# Shaping a nanobody against a fungal peptidylprolyl isomerase

A tryptophan on a β-strand is the landmark of this site on the peptidylprolyl isomerase of Dimargaris cristalligena. Isoleucines sit around it, and a proline-asparagine-glycine loop runs nearby. The binder is a 115-residue nanobody. All structures and binding effects here are computed, and none is measured.

Target sequence: MGVDIKTIAEGYGPNPKQGQTVTIHYTSILPNGSKFDSSHDRNCPSSFVVGRGKVIRGWEEAVLKMKKGGKAWLTVTPDYGFGSRGSLPIIPPNSKLIFDFELIDIK

Starting nanobody: QVQLQESGGGLVQAGGSLRLSCAASGSLDGVLSMTWYRQAPGKQREWVATMFRFGKKFYASSVEGRFTLSRDNAKNTVYLQMNSLKPEDTAVYYCNLKKDDTDYWGQGTQVTVSS

The two are predicted to dock like this:
């Protein structure tokens, strides 16, 4: 339950800590394989401060277990994603979410 | 560049089983997923199950526990084992493959479940 991490590339160095800024590339996918959001489409990585609740819980927990240069598939249960409300019209209620996730940098 | 061939459909009594196959030919580099959809007459196409390249499997709630995905990489084939079939499972079943943001579709295979 929560977030499942399937590592593709381990990366190196320490894991991120609370309060650090992580920079990521990602592609967000529904269980049927449909993409609904990607930082690659914008050609611009995304950043967030770990522990501030500004991203879904699945991302918050996943990055703590990853390393710089790491790549992974994340599978996120609804309660660690957008919950019973979803984010209509794109994300239905109670959706599991899949992410192709790359941790680029930790500052 | 990718072609899909479904097989394994047929007529079966309620409670029975069928195994569908989706064989892929062509270059499979960059494949994200293979997905089963179904469409009954007069209804919208319905998502059934998805197998991601990284091994995760997802099922629609209506089939979870009864349908199981598996894969034979040597044959580039994904299987849908359908157990405990019900009349409402009657539909044409389509295989979809996503590769490099492109969808590829098979022709479909008919599954008919009699009561």
């Amino acid at each position: 339950m929560g977030v499942d991490i399937k590592t593709i590339a381990e990366g190196y160095g320490p894991n991120p800590k609370q309060g650090q800024t992580v920079t990521i590339h990602y592609t967000s996918i529904l269980p049927n394989g449909s993409k609904f959001d990607s930082s690659h489409d914008r050609n611009c990585p995304s950043s967030f401060v770990v522990g501030r609740g500004k991203v879904i819980r699945g991302w918050e927990e996943a990055v703590l277990k990853m390393k710089k240069g790491g790549k992974a598939w994340l599978t996120v249960t609804p309660d660690y994603g957008f919950g019973s409300r979803g984010s209509l019209p794109i994300i239905p209620p109670n959706s599991k979410l899949i992410f192709d996730f790359e941790l680029i940098d930790i500052k | 560049q990718v072609q899909l061939q479904e097989s394994g459909g047929g007529l079966v009594q309620a409670g029975g089983s069928l195994r569908l196959s989706c064989a892929a030919s062509g270059s499979l580099d960059g494949v994200l997923s293979m997905t089963w959809y179904r469409q009954a007459p007069g209804k919208q196409r319905e998502w059934v199950a998805t197998m991601f390249r990284f091994g995760k499997k997802f099922y629609a709630s209506s089939v979870e526990g009864r349908f199981t995905l598996s894969r034979d990489n040597a044959k580039n084939t994904v299987y849908l084992q359908m157990n405990s079939l019900k009349p409402e499972d009657t539909a044409v079943y389509y295989c979809n493959l996503k590769k490099d943001d492109t969808d590829y579709w098979g022709q479909g295979t008919q599954v008919t479940v009699s009561s």

Numbering is sequential along each chain and follows no antibody scheme.

Initially, the nanobody's L32, F52, F54 and F58 cover a patch that includes the target's I29, P31, W73 and I98. The binder's T35, W47, T50 and K98 meet the target's P31–G33 loop, while its K56 and D101 form salt bridges to the target's D4 and K35. Every mutation is in the nanobody and is made on the current lead, the best design so far.

## 1. F54Q + F58Q

The model says F54Q + F58Q greatly weakens the interface. In CDR2, F54 lies against the target's W73 and I98, and F58 against its P31, T75, K96 and I98. With glutamines, no reliable complex emerges. Polar amides probably cover this greasy surface poorly, though neither mutation can be blamed individually.

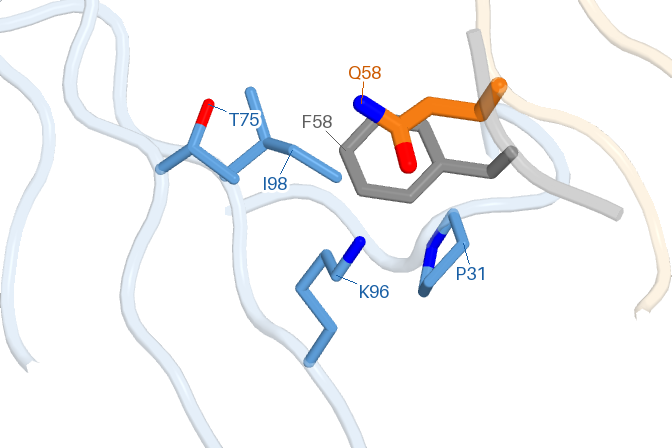
F58Q beside target P31, T75, K96 and I98, with the old side chain gray, the new one orange and target residues blue, as in all close-ups. Each close-up shows one of several predicted models, with close polar atoms joined by dashes; the discussion ignores those that don't recur across predictions.

## 2. F54Y + D101E

Grafting F54Y + D101E onto the current lead leaves its predicted grip about unchanged. Y54 keeps an aromatic ring on the target's W73, trading I98 for K6 and I8. In CDR3, E101 retains the salt bridge to target K35 but sits near the like-charged D41. The binder's F52 gains contact with W73, while its T35 loses a hydrogen bond. Gains and losses may cancel, and the starting design stays the lead.

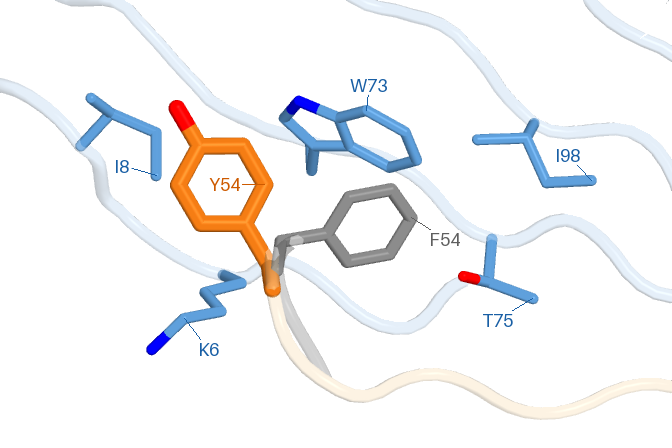
F54Y with target K6, I8, W73, T75 and I98.

## 3. K56R

The predicted affinity of the K56R variant comes out far behind the current lead. K56 in CDR2 pairs with the target's D4. Arginine keeps the charge, yet the model cannot place the binder with confidence. The broader guanidinium group may fit badly, but the contacts don't establish why.

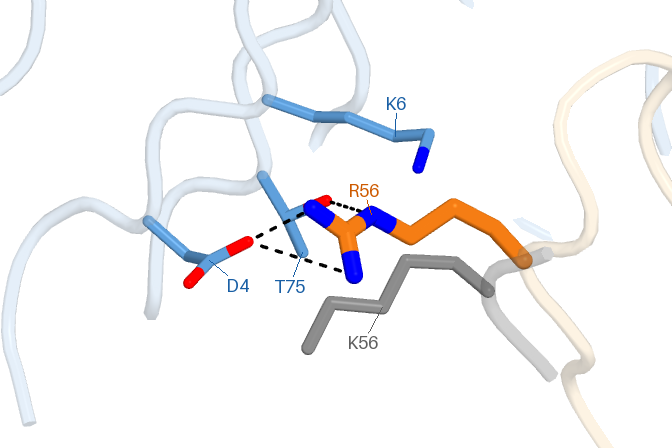
K56R near target D4, K6 and T75.

## 4. L32F + T50I

Where L32F + T50I is made, predicted affinity drops sharply, and the docking becomes uncertain. L32 in CDR1 rests on the target's I29 and W73, where a ring could be too bulky. T50 in CDR2 hydrogen-bonds to the backbone of target P31, which an isoleucine side chain cannot do. Either change could be responsible.

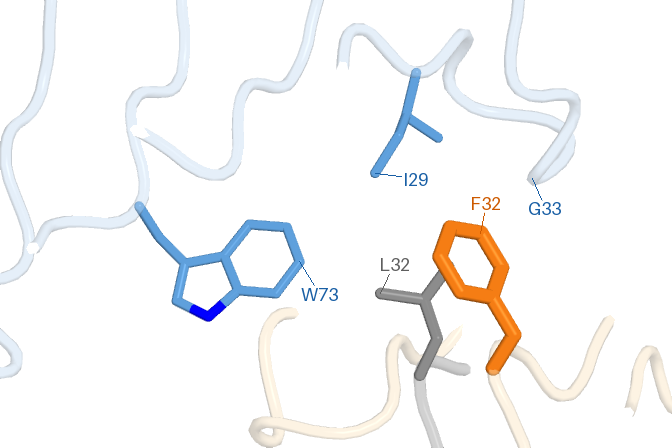
L32F among target I29, G33 and W73.

## 5. T50L + F54W

T50L + F54W likely makes a much poorer binder than the current lead. No dependable binding mode is found. Leucine removes the hydroxyl that reaches the target's P31 backbone, while tryptophan enlarges the ring beside target W73 and I98. Both designs lacking T50 fare badly, but each carries a second mutation.

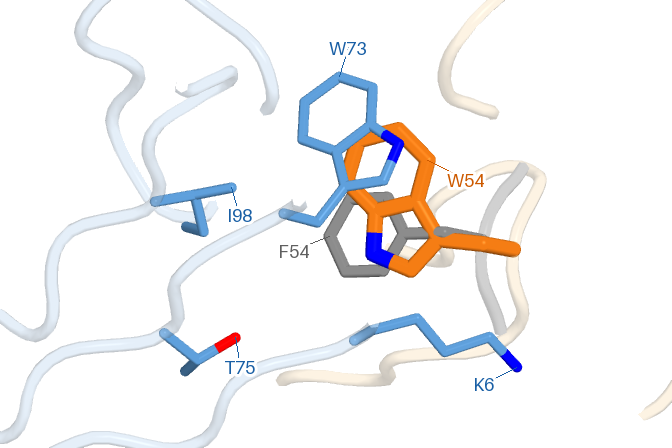
F54W laid onto the earlier design's pose, with target K6, W73, T75 and I98.

## 6. F54R + F58A

According to the model, F54R + F58A severely weakens the interface, leaving no trustworthy complex. Arginine brings a charge to the ring's place on target W73 and I98, and alanine leaves little to reach target P31. The combined loss of hydrophobic cover is a plausible cause.

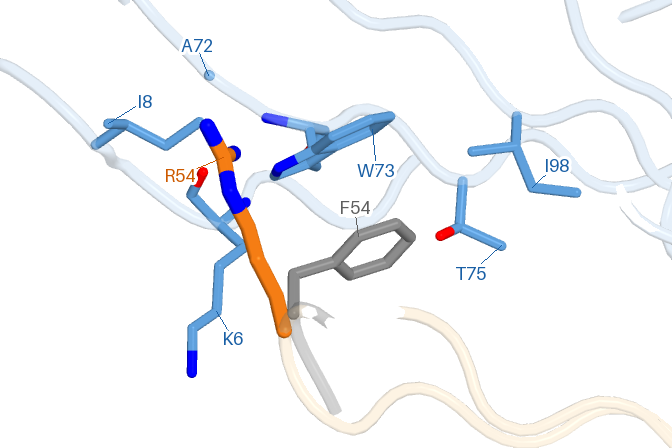
F54R laid onto the earlier design's pose, with target K6, I8, A72, W73, T75 and I98.

## 7. L32F + F52P

Adding L32F + F52P to the current lead greatly loosens its predicted grip. F52 is central, touching the target's I29, P31, G33 and I98. Proline removes that ring and constrains the CDR2 backbone, while F32 adds bulk next door. The placement is too uncertain to separate these effects.

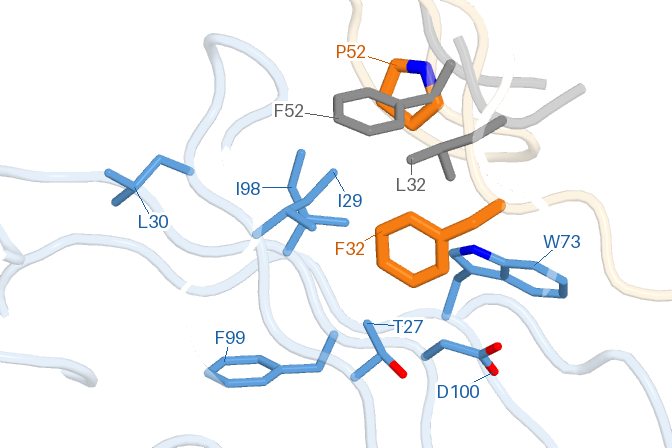
L32F + F52P with target T27, I29, L30, W73, I98, F99 and D100.

## 8. F54L

In computed affinity, F54L falls far behind the current lead, with no convincing bound arrangement. This mutation stands alone, so it shows that hydrophobicity is not enough at position 54. A flat ring probably fits against the target's W73 and I98 better than branched leucine does.

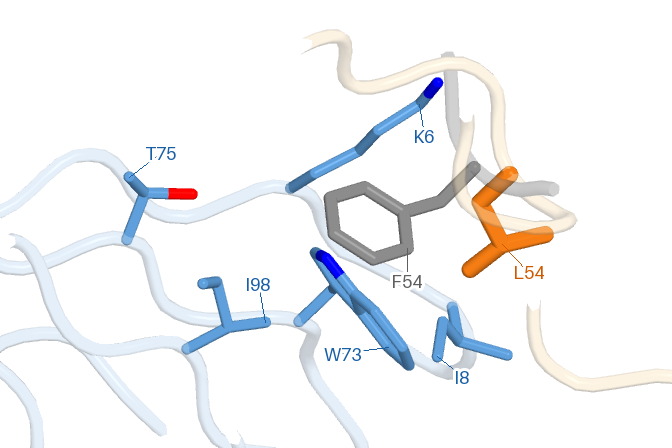
F54L beside target K6, I8, W73, T75 and I98.

## 9. R53W + K56R

With R53W + K56R, predicted affinity plunges. R53 in CDR2 has no consistent contact with the target, and K56 pairs with target D4. The variant cannot be docked reliably, but neither can K56R alone, so this says little about tryptophan at 53.

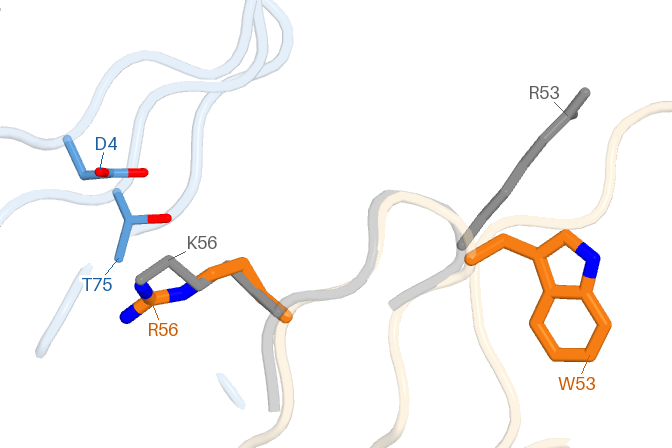
R53W + K56R with target D4 and T75.

## 10. T35S + F58V

T35S + F58V likely makes a better binder, and this design becomes the current lead. S35 in CDR1 only grazes target N32, whose backbone T35 hydrogen-bonds. V58 keeps target P31 but gives up T75, K96 and I98. The binder's L32 picks up target G33, while its T50 and F52 stop resting against N32 and P31, respectively.

These mostly lost contacts don't explain the gain. Smaller side chains may let the nanobody settle differently, but neither mutation is tested alone.

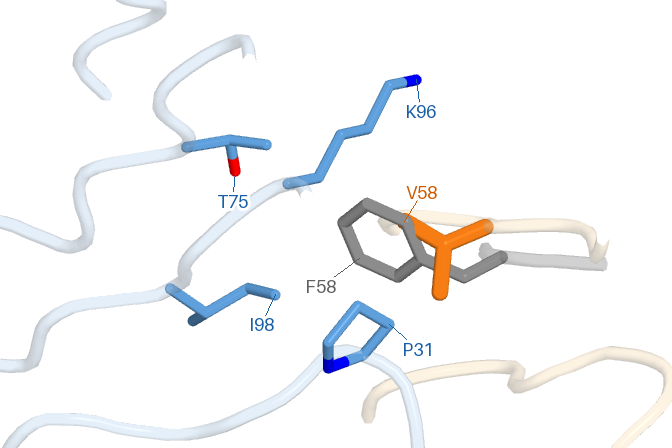
F58V with target P31, T75, K96 and I98.

## 11. K56I

The model says K56I strengthens the interface. In the current lead, K56 leans on the target's T75 and no longer has its starting salt bridge to D4. Isoleucine instead meets target W73. The binder's F52 and R53 also gain W73, and F52 recovers P31. A compact hydrophobic side chain seems to help CDR2 close around the tryptophan. K56I is carried forward.

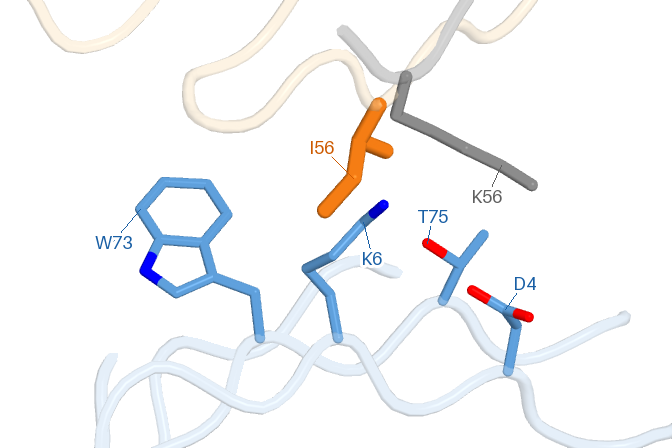
K56I near target D4, K6, W73 and T75.

## 12. D29S + S33G

Grafting D29S + S33G onto the current lead improves its predicted grip, and both mutations are kept. In CDR1, position 29 has no lasting target contact before or after, and glycine at 33 gives up a light touch on target N32 and G33. The visible gain is in CDR3, where K98 now hydrogen-bonds to the backbone of target N32. The effect looks indirect, perhaps through extra room or flexibility, and could come from either mutation.

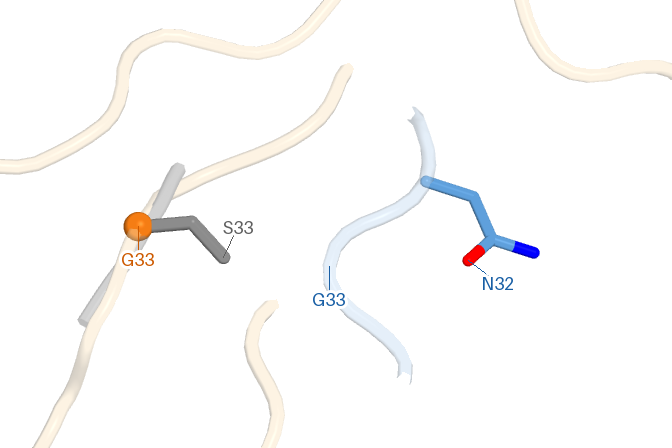
The binder's S33G beside target N32 and G33.

## 13. S35N + K98D

The modelled affinity of S35N + K98D comes out far behind the current lead. By now the binder's S35 and K98 both hydrogen-bond to the backbone of target N32, and K98 also lies along target G33 and S34. The variant has no credible docking. Aspartate is short and cannot donate lysine's hydrogen bond, and asparagine may crowd the loop.

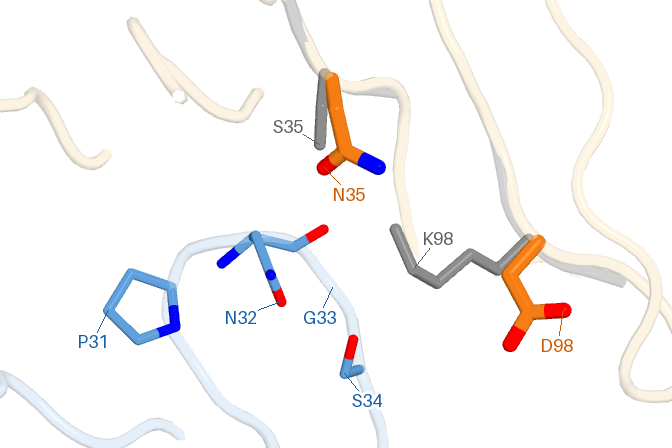
S35N + K98D laid onto the earlier design's pose, with target P31, N32, G33 and S34.

## 14. S35V + F52I

Where S35V + F52I is made, predicted affinity falls steeply and the model finds no settled placement. Valine lacks the hydroxyl that bonds to target N32. Isoleucine replaces a ring spanning target I29, P31, G33, W73 and I98. Either loss could matter.

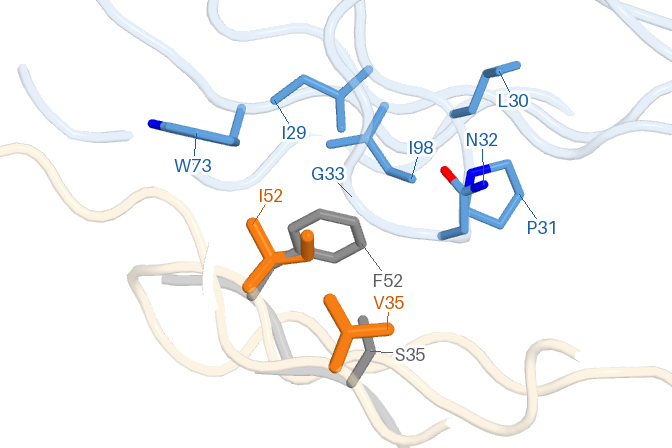
S35V + F52I with target I29, L30, P31, N32, G33, W73 and I98.

## 15. F54L + N96V

F54L + N96V likely makes a poorer binder than the current lead. L54 keeps the ring's present partners, target K6, I8 and W73, while V96 in CDR3 loses a faint contact with target N32. The binder's L32 comes off W73 and its K98 off S34. New contacts from I56 to target K6 and D101 to target K35 apparently don't compensate. The drop is milder than in design 8, but again suggests that leucine imitates the ring poorly.

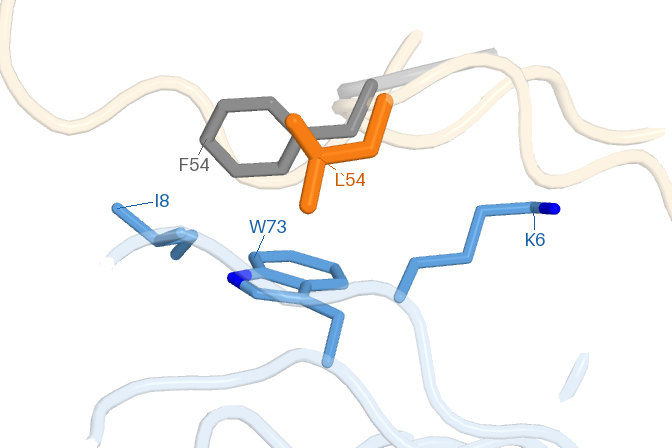
F54L against target K6, I8 and W73.

## 16. F52A + F54Y

The model says F52A + F54Y weakens the interface substantially. A52 only brushes target W73 and I98, losing I29, P31 and G33. Y54 keeps the ring's contacts and adds a backbone hydrogen bond to target K6. The binder's V58 gains I98, but its L32 loses W73 and its K98 loses G33. Since design 2 tolerates Y54, the gap at 52 is the likelier cause.

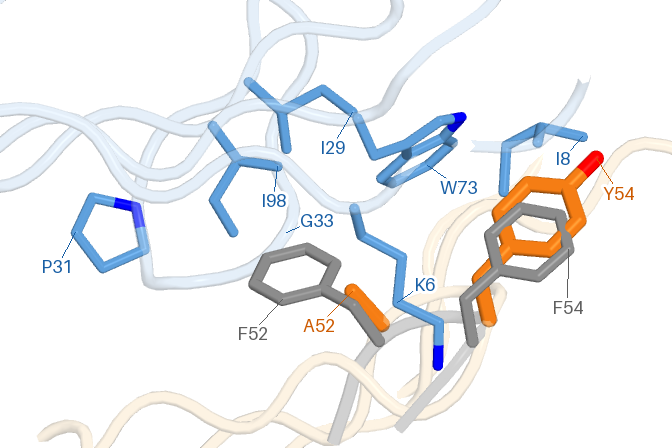
F52A + F54Y with target K6, I8, I29, P31, G33, W73 and I98.

## 17. S35K

Putting S35K into the current lead loosens its predicted grip by a wide margin. The new lysine keeps the hydrogen bond to the backbone of target N32 and also rests against that residue. However, the binder's K98 loses its own bond to N32 and its contacts with target G33 and S34. The long, positive newcomer probably displaces or repels K98, so a local gain costs a neighbour its hold.

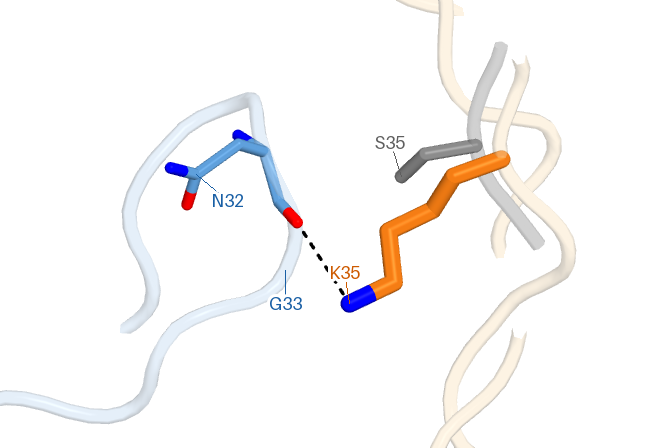
The binder's S35K beside target N32 and G33.

## 18. L32V + K98H

In predicted affinity, L32V + K98H trails the current lead by a long way. V32 still touches target I29 but no longer W73. H98 keeps the N32 hydrogen bond and the G33 contact but loses target S34. Both replacements appear too short, although their shares can't be separated. A regained salt bridge from the binder's D101 to target K35 doesn't rescue the design.

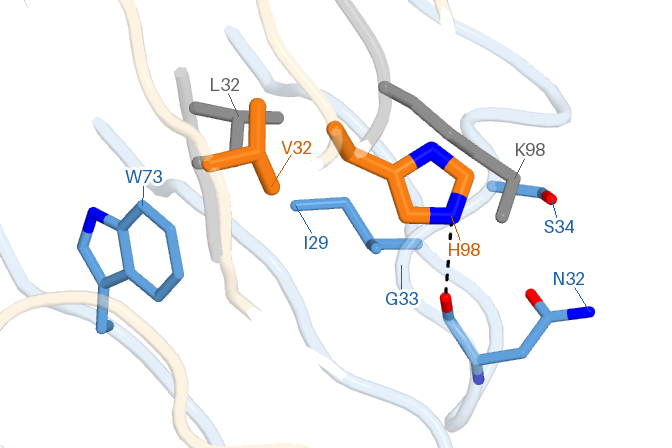
L32V + K98H with target I29, N32, G33, S34 and W73.

## 19. I56L

With I56L, computed affinity drops heavily. Leucine moves off the target's W73 and onto T75 and I98. The binder's L32, F52 and R53 all lose W73 too, while F54 gains a backbone hydrogen bond to target K6. The two side chains are isomers, so shape is the probable explanation: isoleucine's β-branch seems to support the cluster around the tryptophan.

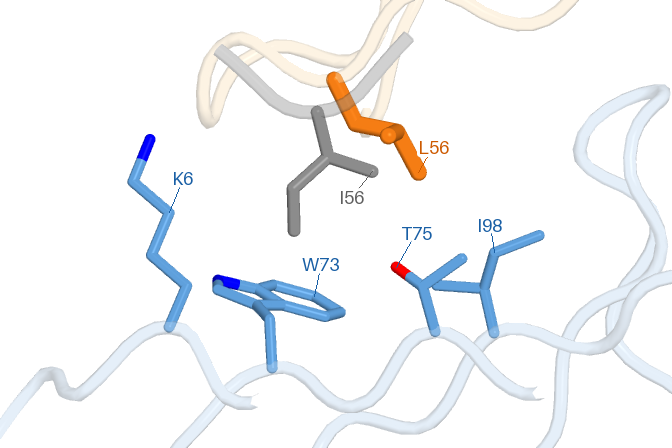
I56L with target K6, W73, T75 and I98.

## The final nanobody

Design 12 is the best overall, carrying D29S + S33G + T35S + K56I + F58V. It is predicted to bind far better than the starting nanobody, with a confidently modelled interface.

Final sequence: QVQLQESGGGLVQAGGSLRLSCAASGSLSGVLGMSWYRQAPGKQREWVATMFRFGIKVYASSVEGRFTLSRDNAKNTVYLQMNSLKPEDTAVYYCNLKKDDTDYWGQGTQVTVSS

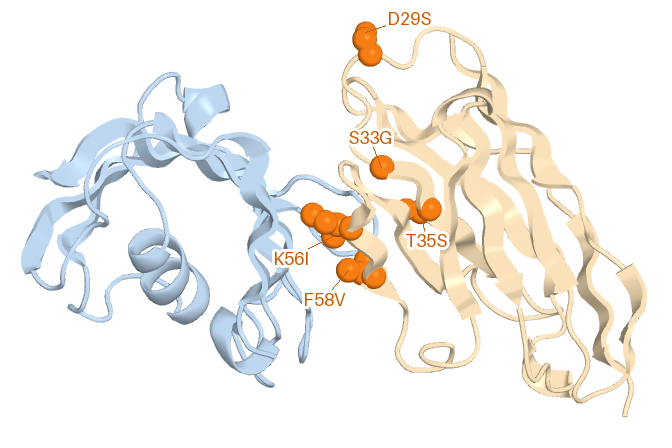
The whole final complex, with the target pale blue, the binder pale orange and side chains that differ from the start as orange spheres.

## What this target wants

The predictions favor a close hydrophobic fit around the target's W73, supplied by the binder's L32, F52, F54 and I56, with R53 alongside. Position 52 appears to need a ring broad enough to reach from target P31 to W73. Position 54 does best with phenylalanine or, in one paired test, tyrosine. The clearest single gain is isoleucine at 56, where leucine and arginine both fare badly. Leucine at 32 and valine at 58 complete the patch, though alternatives there appear only in pairs.

At the target's P31–S34 loop, the predictions favor hydrogen bonds to the backbone: from the binder's T50 to P31, and from its S35 and K98 to N32. Framework W47 rests against the same loop. Keep position 35 small and hydroxyl-bearing, and keep a long donor at 98. The binder's S29 and G33 help as a pair without steadily touching the target.

Salt bridges seem secondary. Both starting ones are absent from the final model, which has one between framework E64 and target K96. The predictions argue against stripping the rings from 52 and 54, crowding K98, and assuming that a conservative swap is safe. Above all, they disfavor new contacts that come at the expense of the cluster on W73 or the hold on the loop.